Student: Which surface does this minibinder cover on the damage-inducible protein DinB from the Bacteroidota/Chlorobiota group?
The target is: MLKDHFIHQFKYNDWATKKAAESFIGFEEKDERLNELLSHIISSQKVWLSRTLLRDIYLNPWEKYSTQKCIELSTEITAEWINLLEGFSDIDFEKRIDYKNTKGEKFVNTVLDIAAHIINHSTYHRGQIAQKVRALGGTPAVTDYIFYQREFY
The starting binder is: QEPLKSEEELERMIADTLSPAMRRAMVRYLKDHYGGLSKEEARELLGDDWESLSPEERRKYYN

Computed backbone of the complex, before any changes:
């Protein structure tokens, strides 16, 4: 039940992230912030997977990739998260993950918090991308969750 | 594609208390992202769960 919900959320997140990339790839040179935000959505998911499995920071959450590479990496990181979640029971979502930020400060979050954070964090930054696409005269991607549900159903 | 930071970190990962699902995911992640794992390394990282895996299943965790 809970794992099925989050597997669905990660599938949505992949779809939405690719829609955002598609909305600006033809004019991304007009504002490098577009690629930077898209890259951060990808890099952040990779950082959180590393924190969940290894507890230490090994990756840069602001690593940059080409926009086309981001599309490919979204497929890959989504598959890695889904493969983890497919083995989960509800108890696994309650597991507390101890980790440190780059300043050495200690934090603790449940796997549930981390999974939810990835979806919310990605949605937040897609909002920033949509605003910039509109400001540049483009047509922002429509990535509201309910629209995904209409299409998927 | 980076090696693990140290033998101390690897030993910590072996001793870490993870569910079977999370431990399997950790070992596959190390195999795929940190230059591969030997059969012996995968066995140590999987611990008791190694014995529950068939030889074919075990091959997913090392190079």
């Amino acid at each position: 039940m809970l794992k099925d919900h989050f597997i669905h959320q990660f599938k949505y997140n992949d779809w939405a992230t690719k829609k955002a990339a598609e909305s600006f790839i033809g004019f991304e040179e007009k504002d490098e912030r577009l690629n930077e935000l898209l890259s951060h959505i990808i890099s952040s998911q990779k950082v959180w997977l590393s924190r969940t499995l290894l507890r230490d920071i090994y990756l840069n959450p602001w690593e940059k990739y080409s926009t086309q590479k981001c599309i490919e990496l979204s497929t890959e990181i989504t598959a890695e998260w889904i493969n983890l979640l497919e083995g989960f029971s509800d108890i696994d979502f309650e597991k507390r993950i101890d980790y440190k930020n780059t300043k050495g400060e200690k934090f603790v979050n449940t796997v549930l918090d981390i999974a939810a954070h990835i979806i919310n964090h990605s949605t937040y930054h897609r909002g920033q991308i949509a605003q910039k696409v509109r400001a540049l005269g483009g047509t922002p991607a429509v990535t509201d969750y309910i629209f995904y549900q209409r299409e998927f159903y | 594609q980076e090696p693990l930071k140290s033998e101390e970190e690897l030993e910590r990962m072996i001793a870490d208390t993870l569910s079977p699902a999370m431990r399997r995911a950790m070992v596959r992640y190390l195999k795929d992202h940190y230059g591969g794992l030997s059969k012996e390394e995968a066995r140590e990282l999987l611990g008791d769960d190694w014995e529950s895996l068939s030889p074919e299943e075990r091959r997913k965790y090392y190079n």

Tutor: It covers a largely hydrophobic patch bordered by charged residues. The binder's second helix lays A21, M22, A25, M26, Y29 and L30 across a surface that includes the target's L49, L53, L54, L84 and F88. Its first helix and the following loop reach the target's R55, D56, D92 and K95. All structures and effects here come from computational prediction, not measurement. Each candidate is compared with the best design so far, called the reference.

Student: What happens with L18W in the binder's loop?

Tutor: L18 only grazes the target's R55 and K95. The mutation is predicted to diminish binding. No reliable bound arrangement emerges, so tryptophan's contacts are unknown, though its large ring may be hard to accommodate here.

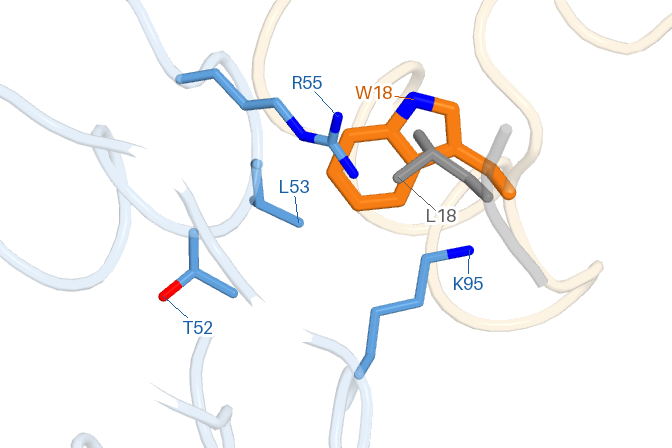
L18W is shown near the target's T52, L53, R55 and K95, with the old side chain gray, the new one orange and target residues blue. The close-ups each come from a single predicted structure, whose polar contacts are dashed; the text goes by what most predictions agree on, which may be fewer bonds.

Student: How about K5Y together with M22R?

Tutor: K5, in a loop, brushes the target's I57, while M22 in the second helix rests against the target's F88, K95 and V111. The pair is expected to hurt badly, and the binder's placement becomes uncertain. Arginine would bring positive charge into a greasy site beside a lysine, a plausible problem, but neither mutation is tested alone.

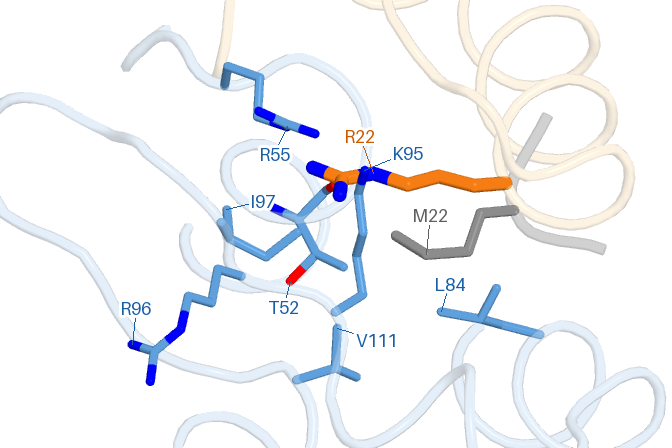
M22R is shown with target residues including L84, K95 and V111.

Student: And R12Q with M26F?

Tutor: R12 in the first helix forms a salt bridge with the target's D56 and a hydrogen bond to its L54 backbone. M26 lies against the target's L53. Together the mutations are predicted to diminish binding sharply, leaving no dependable model of the complex. Glutamine cannot keep a salt bridge, and phenylalanine is more rigid than methionine, so either could be responsible.

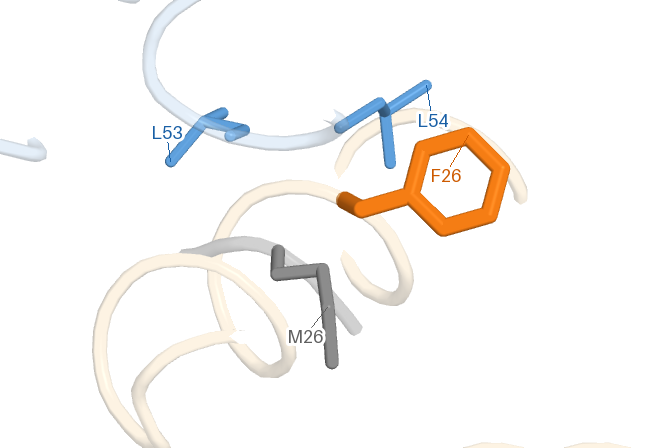
M26F is shown beside the target's L53 and L54.

Student: What does E7S with A15Q do?

Tutor: Neither E7 in the first helix nor A15 in the loop has a lasting contact with the target. This candidate is predicted to boost binding and becomes the reference, carrying both mutations forward. S7 still makes no steady contact, but Q15 hydrogen-bonds to the backbone of the target's R51, L54 and D98 and leans on L54.

The binder's M13 and I14 gain backbone hydrogen bonds with the target's R55, and M13 now touches its I57. Meanwhile R12, M13 and Y34 lose contacts with the target's L54. Glutamine's amide may anchor the loop where alanine cannot, although a contribution from E7S remains possible.

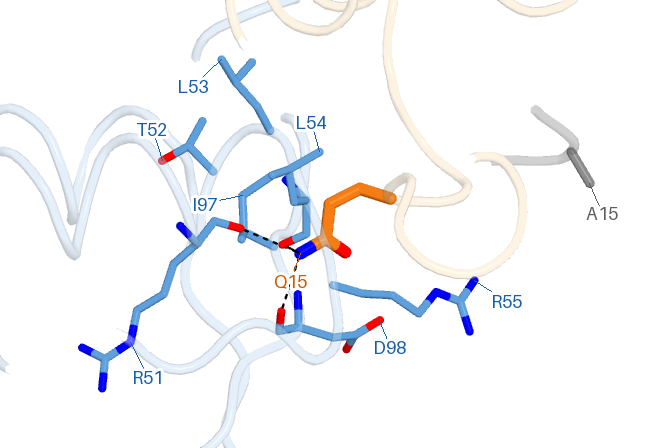
A15Q is shown with target residues including R51, L54, R55 and D98.

Student: What about L18W on this reference?

Tutor: L18 now nestles against the target's L53. Replacing it is expected to hurt, and the binder has no convincing placement. Leucine may simply fit this neighbor better than a broad ring does.

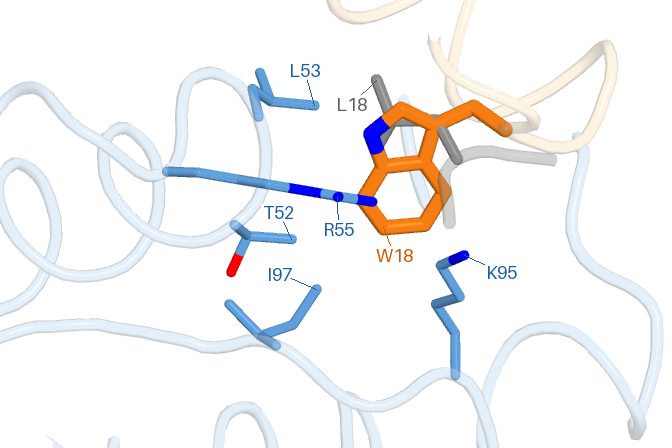
L18W is shown among the target's T52, L53, R55, K95 and I97.

Student: Suppose L18W is paired with Y34V?

Tutor: L18 touches the target's L53, and Y34, in the loop after the second helix, touches its I57. Binding is predicted to diminish. W18 lies against the target's K95 instead, and V34 makes no steady contact. The binder also loses M13's contact with the target's I57 and T17's hydrogen bond to its R96 backbone. The loop may be rearranging around the ring, but valine's share in the result is unclear.

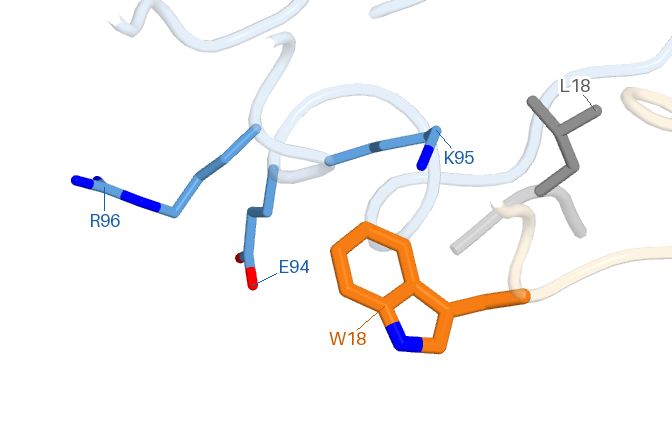
L18W is shown beside the target's E94, K95 and R96.

Student: What does E11R do by itself?

Tutor: E11 sits in the first helix without a persistent target contact. Reversing its charge is expected to hurt a great deal, and the complex cannot be modelled confidently. Contacts do not explain this. Arginine might disturb the binder's own charge balance or oppose the target's basic residues from a distance.

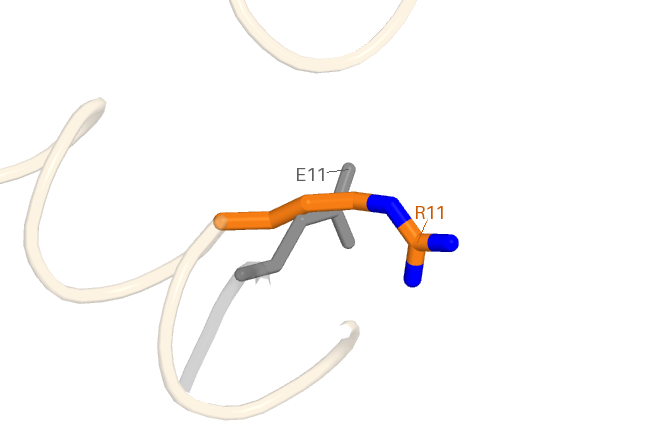
E11R is shown with no target residue close enough to draw.

Student: And L18W combined with E44A?

Tutor: L18 meets the target's L53, whereas E44 in the third helix has no regular partner on the target. The combination is predicted to diminish binding greatly, with no trustworthy bound structure. That is a larger loss than with L18W alone, suggesting that E44A adds a cost.

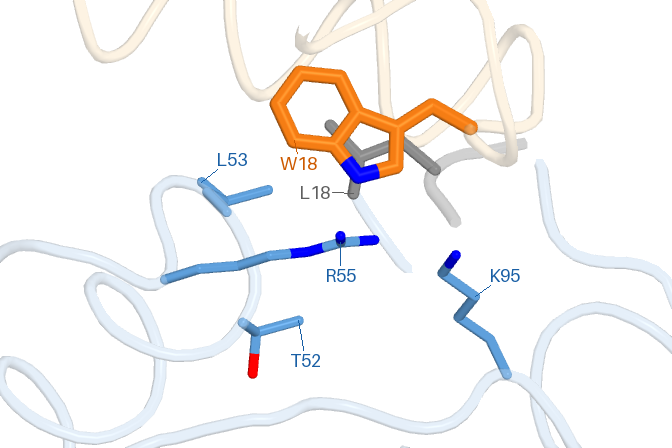
L18W is shown near the target's T52, L53, R55 and K95.

Student: How does L18W fare with S38T?

Tutor: L18 again starts against the target's L53, and the loop residue S38 has no stable target contact. This pair is expected to hurt. The binder's position is unresolved, much as with L18W alone, so little can be inferred about threonine.

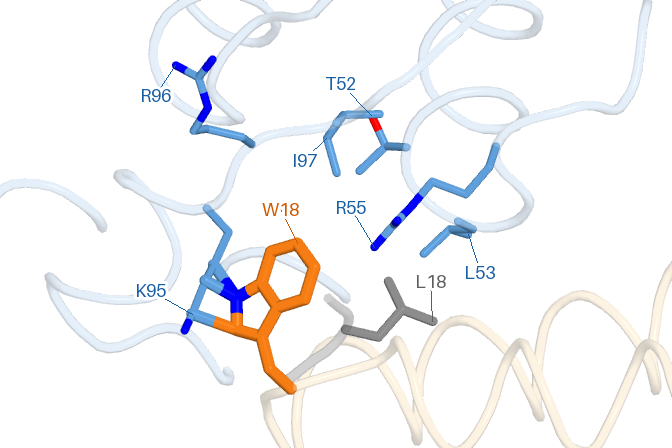
L18W is shown with target residues including L53, R55, K95 and R96.

Student: What about M13H and T17Y?

Tutor: M13 in the first helix touches the target's I57 and shares a backbone-to-backbone hydrogen bond with its R55. T17 in the loop hydrogen-bonds to the target's R96 backbone. A steep drop in binding is predicted, and no clear arrangement emerges. Histidine is more polar than methionine, and tyrosine holds its hydroxyl much farther out than threonine. Either could upset this stretch.

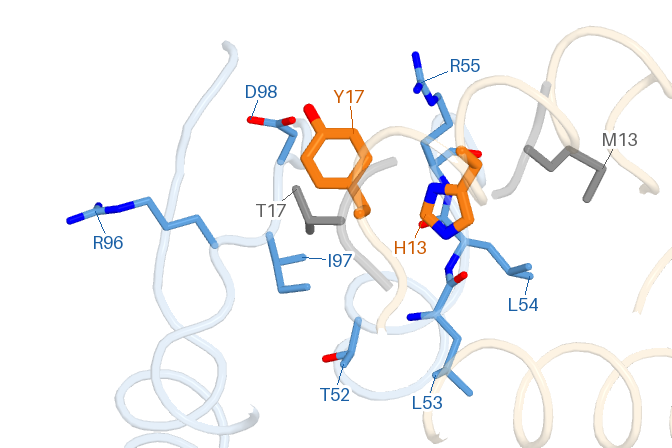
M13H and T17Y are shown with target residues including L54, R55, R96 and I97.

Student: What if E11R and L18W come together?

Tutor: E11 has no steady target partner, while L18 contacts the target's L53. They are expected to hurt severely, again without a reliable placement. Each is unfavorable alone, and there is no sign that one compensates for the other.

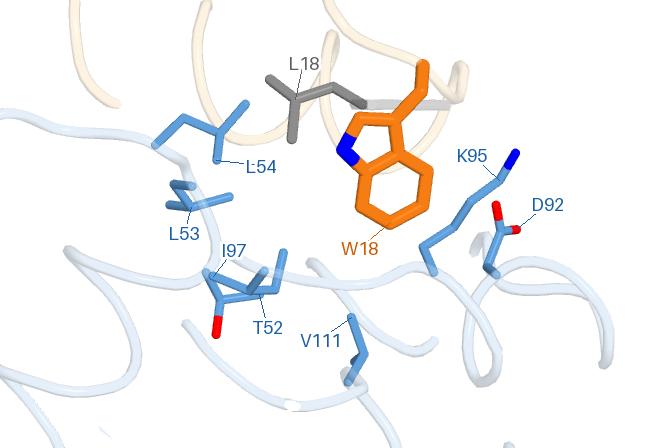
L18W is shown with target residues including L53, L54, K95 and V111.

Student: And E44A alone?

Tutor: E44, in the third helix, makes no lasting contact with the target. Alanine there is predicted to diminish binding strongly, leaving the complex uncertain. The interface offers no explanation. Glutamate may support the binder's own fold or contribute useful negative charge.

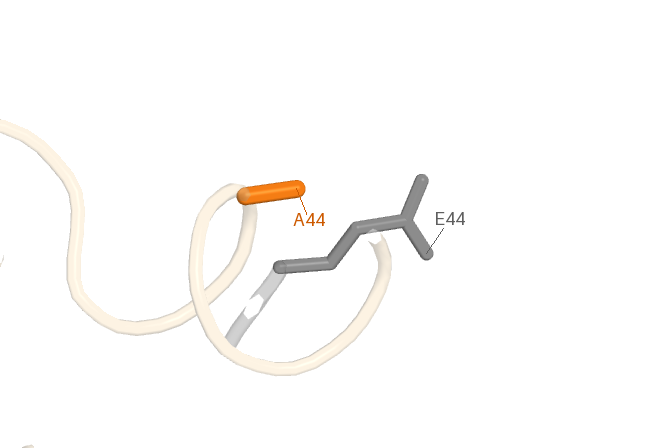
E44A is shown with no target residue near enough to appear.

Student: What happens with Q15D?

Tutor: Q15 rests on the target's L54 and hydrogen-bonds to the backbone of its R51, L54 and D98. Aspartate is predicted to boost binding greatly, and this candidate becomes the reference. D15 lies against the target's R55 and forms salt bridges with both R55 and K95.

The binder's M13 regains contact with the target's L54, and T17 switches its hydrogen bond from the target's R96 backbone to K95. The binder's D16 loses its salt bridge with R55. A short acidic side chain between two positive groups probably more than repays these losses, offering a charge pairing that neither alanine nor glutamine can.

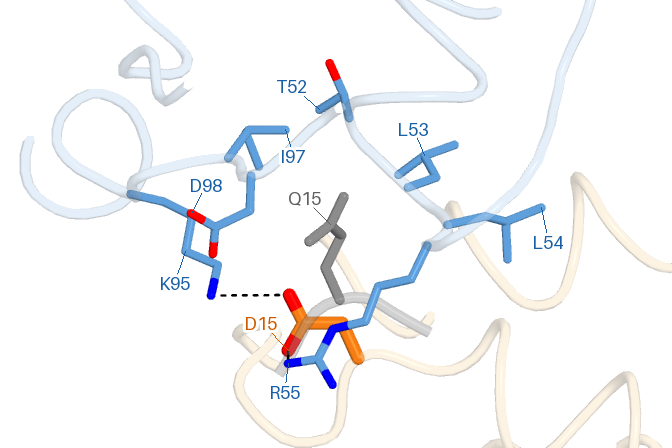
Q15D is shown with target residues including L54, R55, K95 and D98.

Student: How about T17L with M26I?

Tutor: T17 now hydrogen-bonds to the target's K95, and M26 covers its L53 and L54. The pair is expected to hurt substantially, with no credible bound arrangement. Leucine lacks threonine's hydroxyl, and isoleucine branches close to the helix backbone, which could spoil the fit. Their effects cannot be separated.

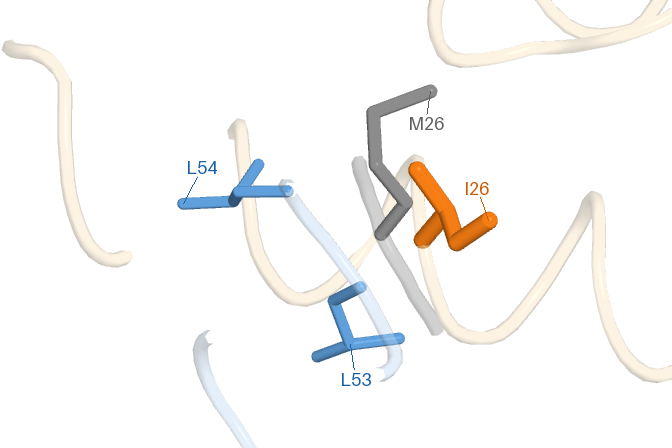
M26I is shown beside the target's L53 and L54.

Student: What does I14Y do?

Tutor: I14 in the loop has only glancing contact with the target's R55. Tyrosine is predicted to diminish binding by a wide margin. It merely skims the target's L53, L54 and R55, so its extra bulk buys no firm packing. The contacts do not account for so large a loss, though isoleucine may help shape the loop.

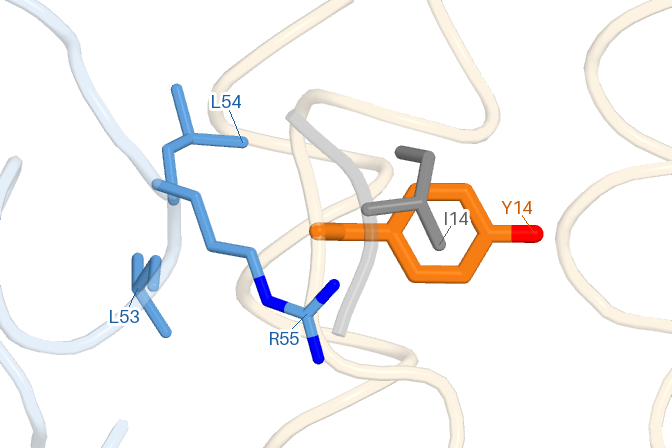
I14Y is shown near the target's L53, L54 and R55.

Student: And L18W with D15 in place?

Tutor: Here L18 lightly touches the target's T52, L53 and K95. The mutation is expected to hurt considerably. W18 does press against the target's L53 and K95, and Y34 gains contact with its L54, but M13 loses the backbone hydrogen bond with the target's R55. The ring may make room for itself at the expense of the loop's alignment.

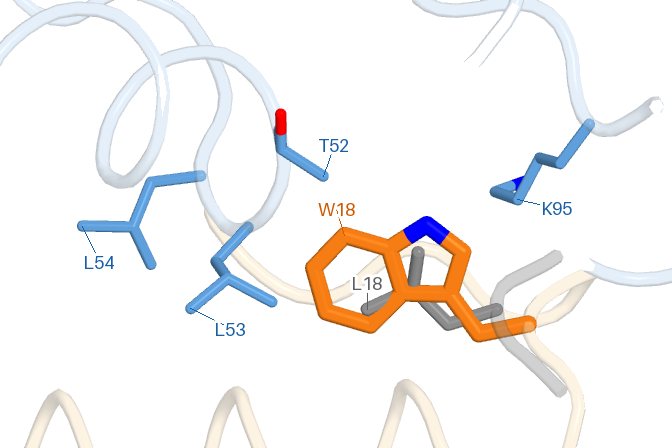
L18W is shown with the target's T52, L53, L54 and K95.

Student: What about M22L?

Tutor: M22 sits against the target's F88 and K95. Leucine is predicted to diminish binding markedly. L22 keeps both neighbors and adds the target's L84, while the binder's A21 gains contact with F88. However, D15 loses its salt bridge with the target's K95. Methionine's flexible, unbranched chain may hold that lysine where aspartate can reach it.

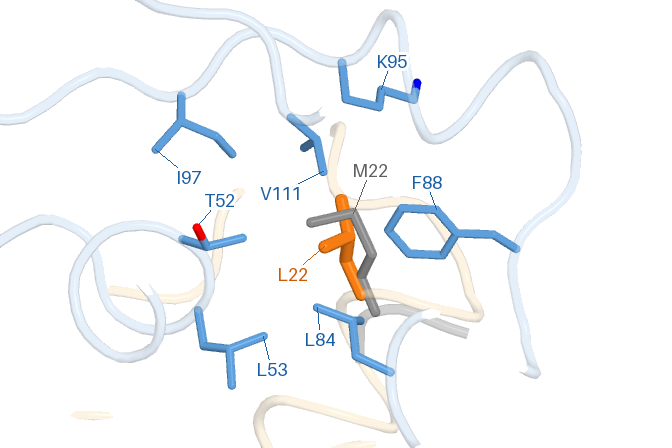
M22L is shown with target residues including L84, F88, K95 and V111.

Student: And E41Q?

Tutor: E41 in the third helix has no consistent target contact. Predicted binding is essentially unchanged, so the reference stays. Q41 makes no steady contact either, and this particular charge appears dispensable.

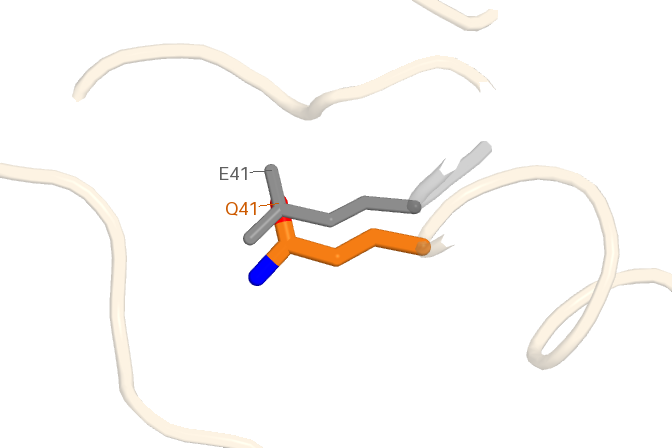
E41Q is shown with no target residue close enough to include.

Student: Which design is best overall?

Tutor: It is the Q15D candidate, which differs from the start by E7S and A15D and is predicted to bind far better.
Its sequence is: QEPLKSSEELERMIDDTLSPAMRRAMVRYLKDHYGGLSKEEARELLGDDWESLSPEERRKYYN

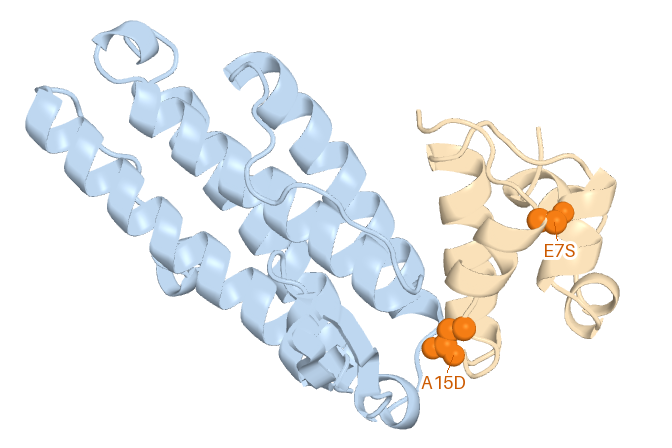
The whole final complex is shown with the target pale blue, the binder pale orange and the side chains at binder positions 7 and 15 as orange spheres.

Student: So what does this target want from a binder?

Tutor: The predictions favor aspartate at binder position 15, bridging the target's R55 and K95, with flexible methionine at 22 against its F88 and K95. In the modelled interface, M13's backbone pairs with the target's R55, while T17, S19 and H33 hydrogen-bond to its K95, D92 and E80, respectively. The binder's A21, A25, M26, Y29 and L30 supply small or hydrophobic side chains over the patch around the target's L53, L54 and L84. Those positions are never mutated singly, so their exact preferences remain open, as does the cost of the binder's D32 lying near the target's like-charged E80.

The predictions also favor keeping I14 and L18 over bulky aromatic replacements, and avoiding M22L, E11R and E44A, even though positions 11 and 44 make no steady target contact. Extra packing appears to be a poor trade when it disrupts the polar links to the target's R55 and K95.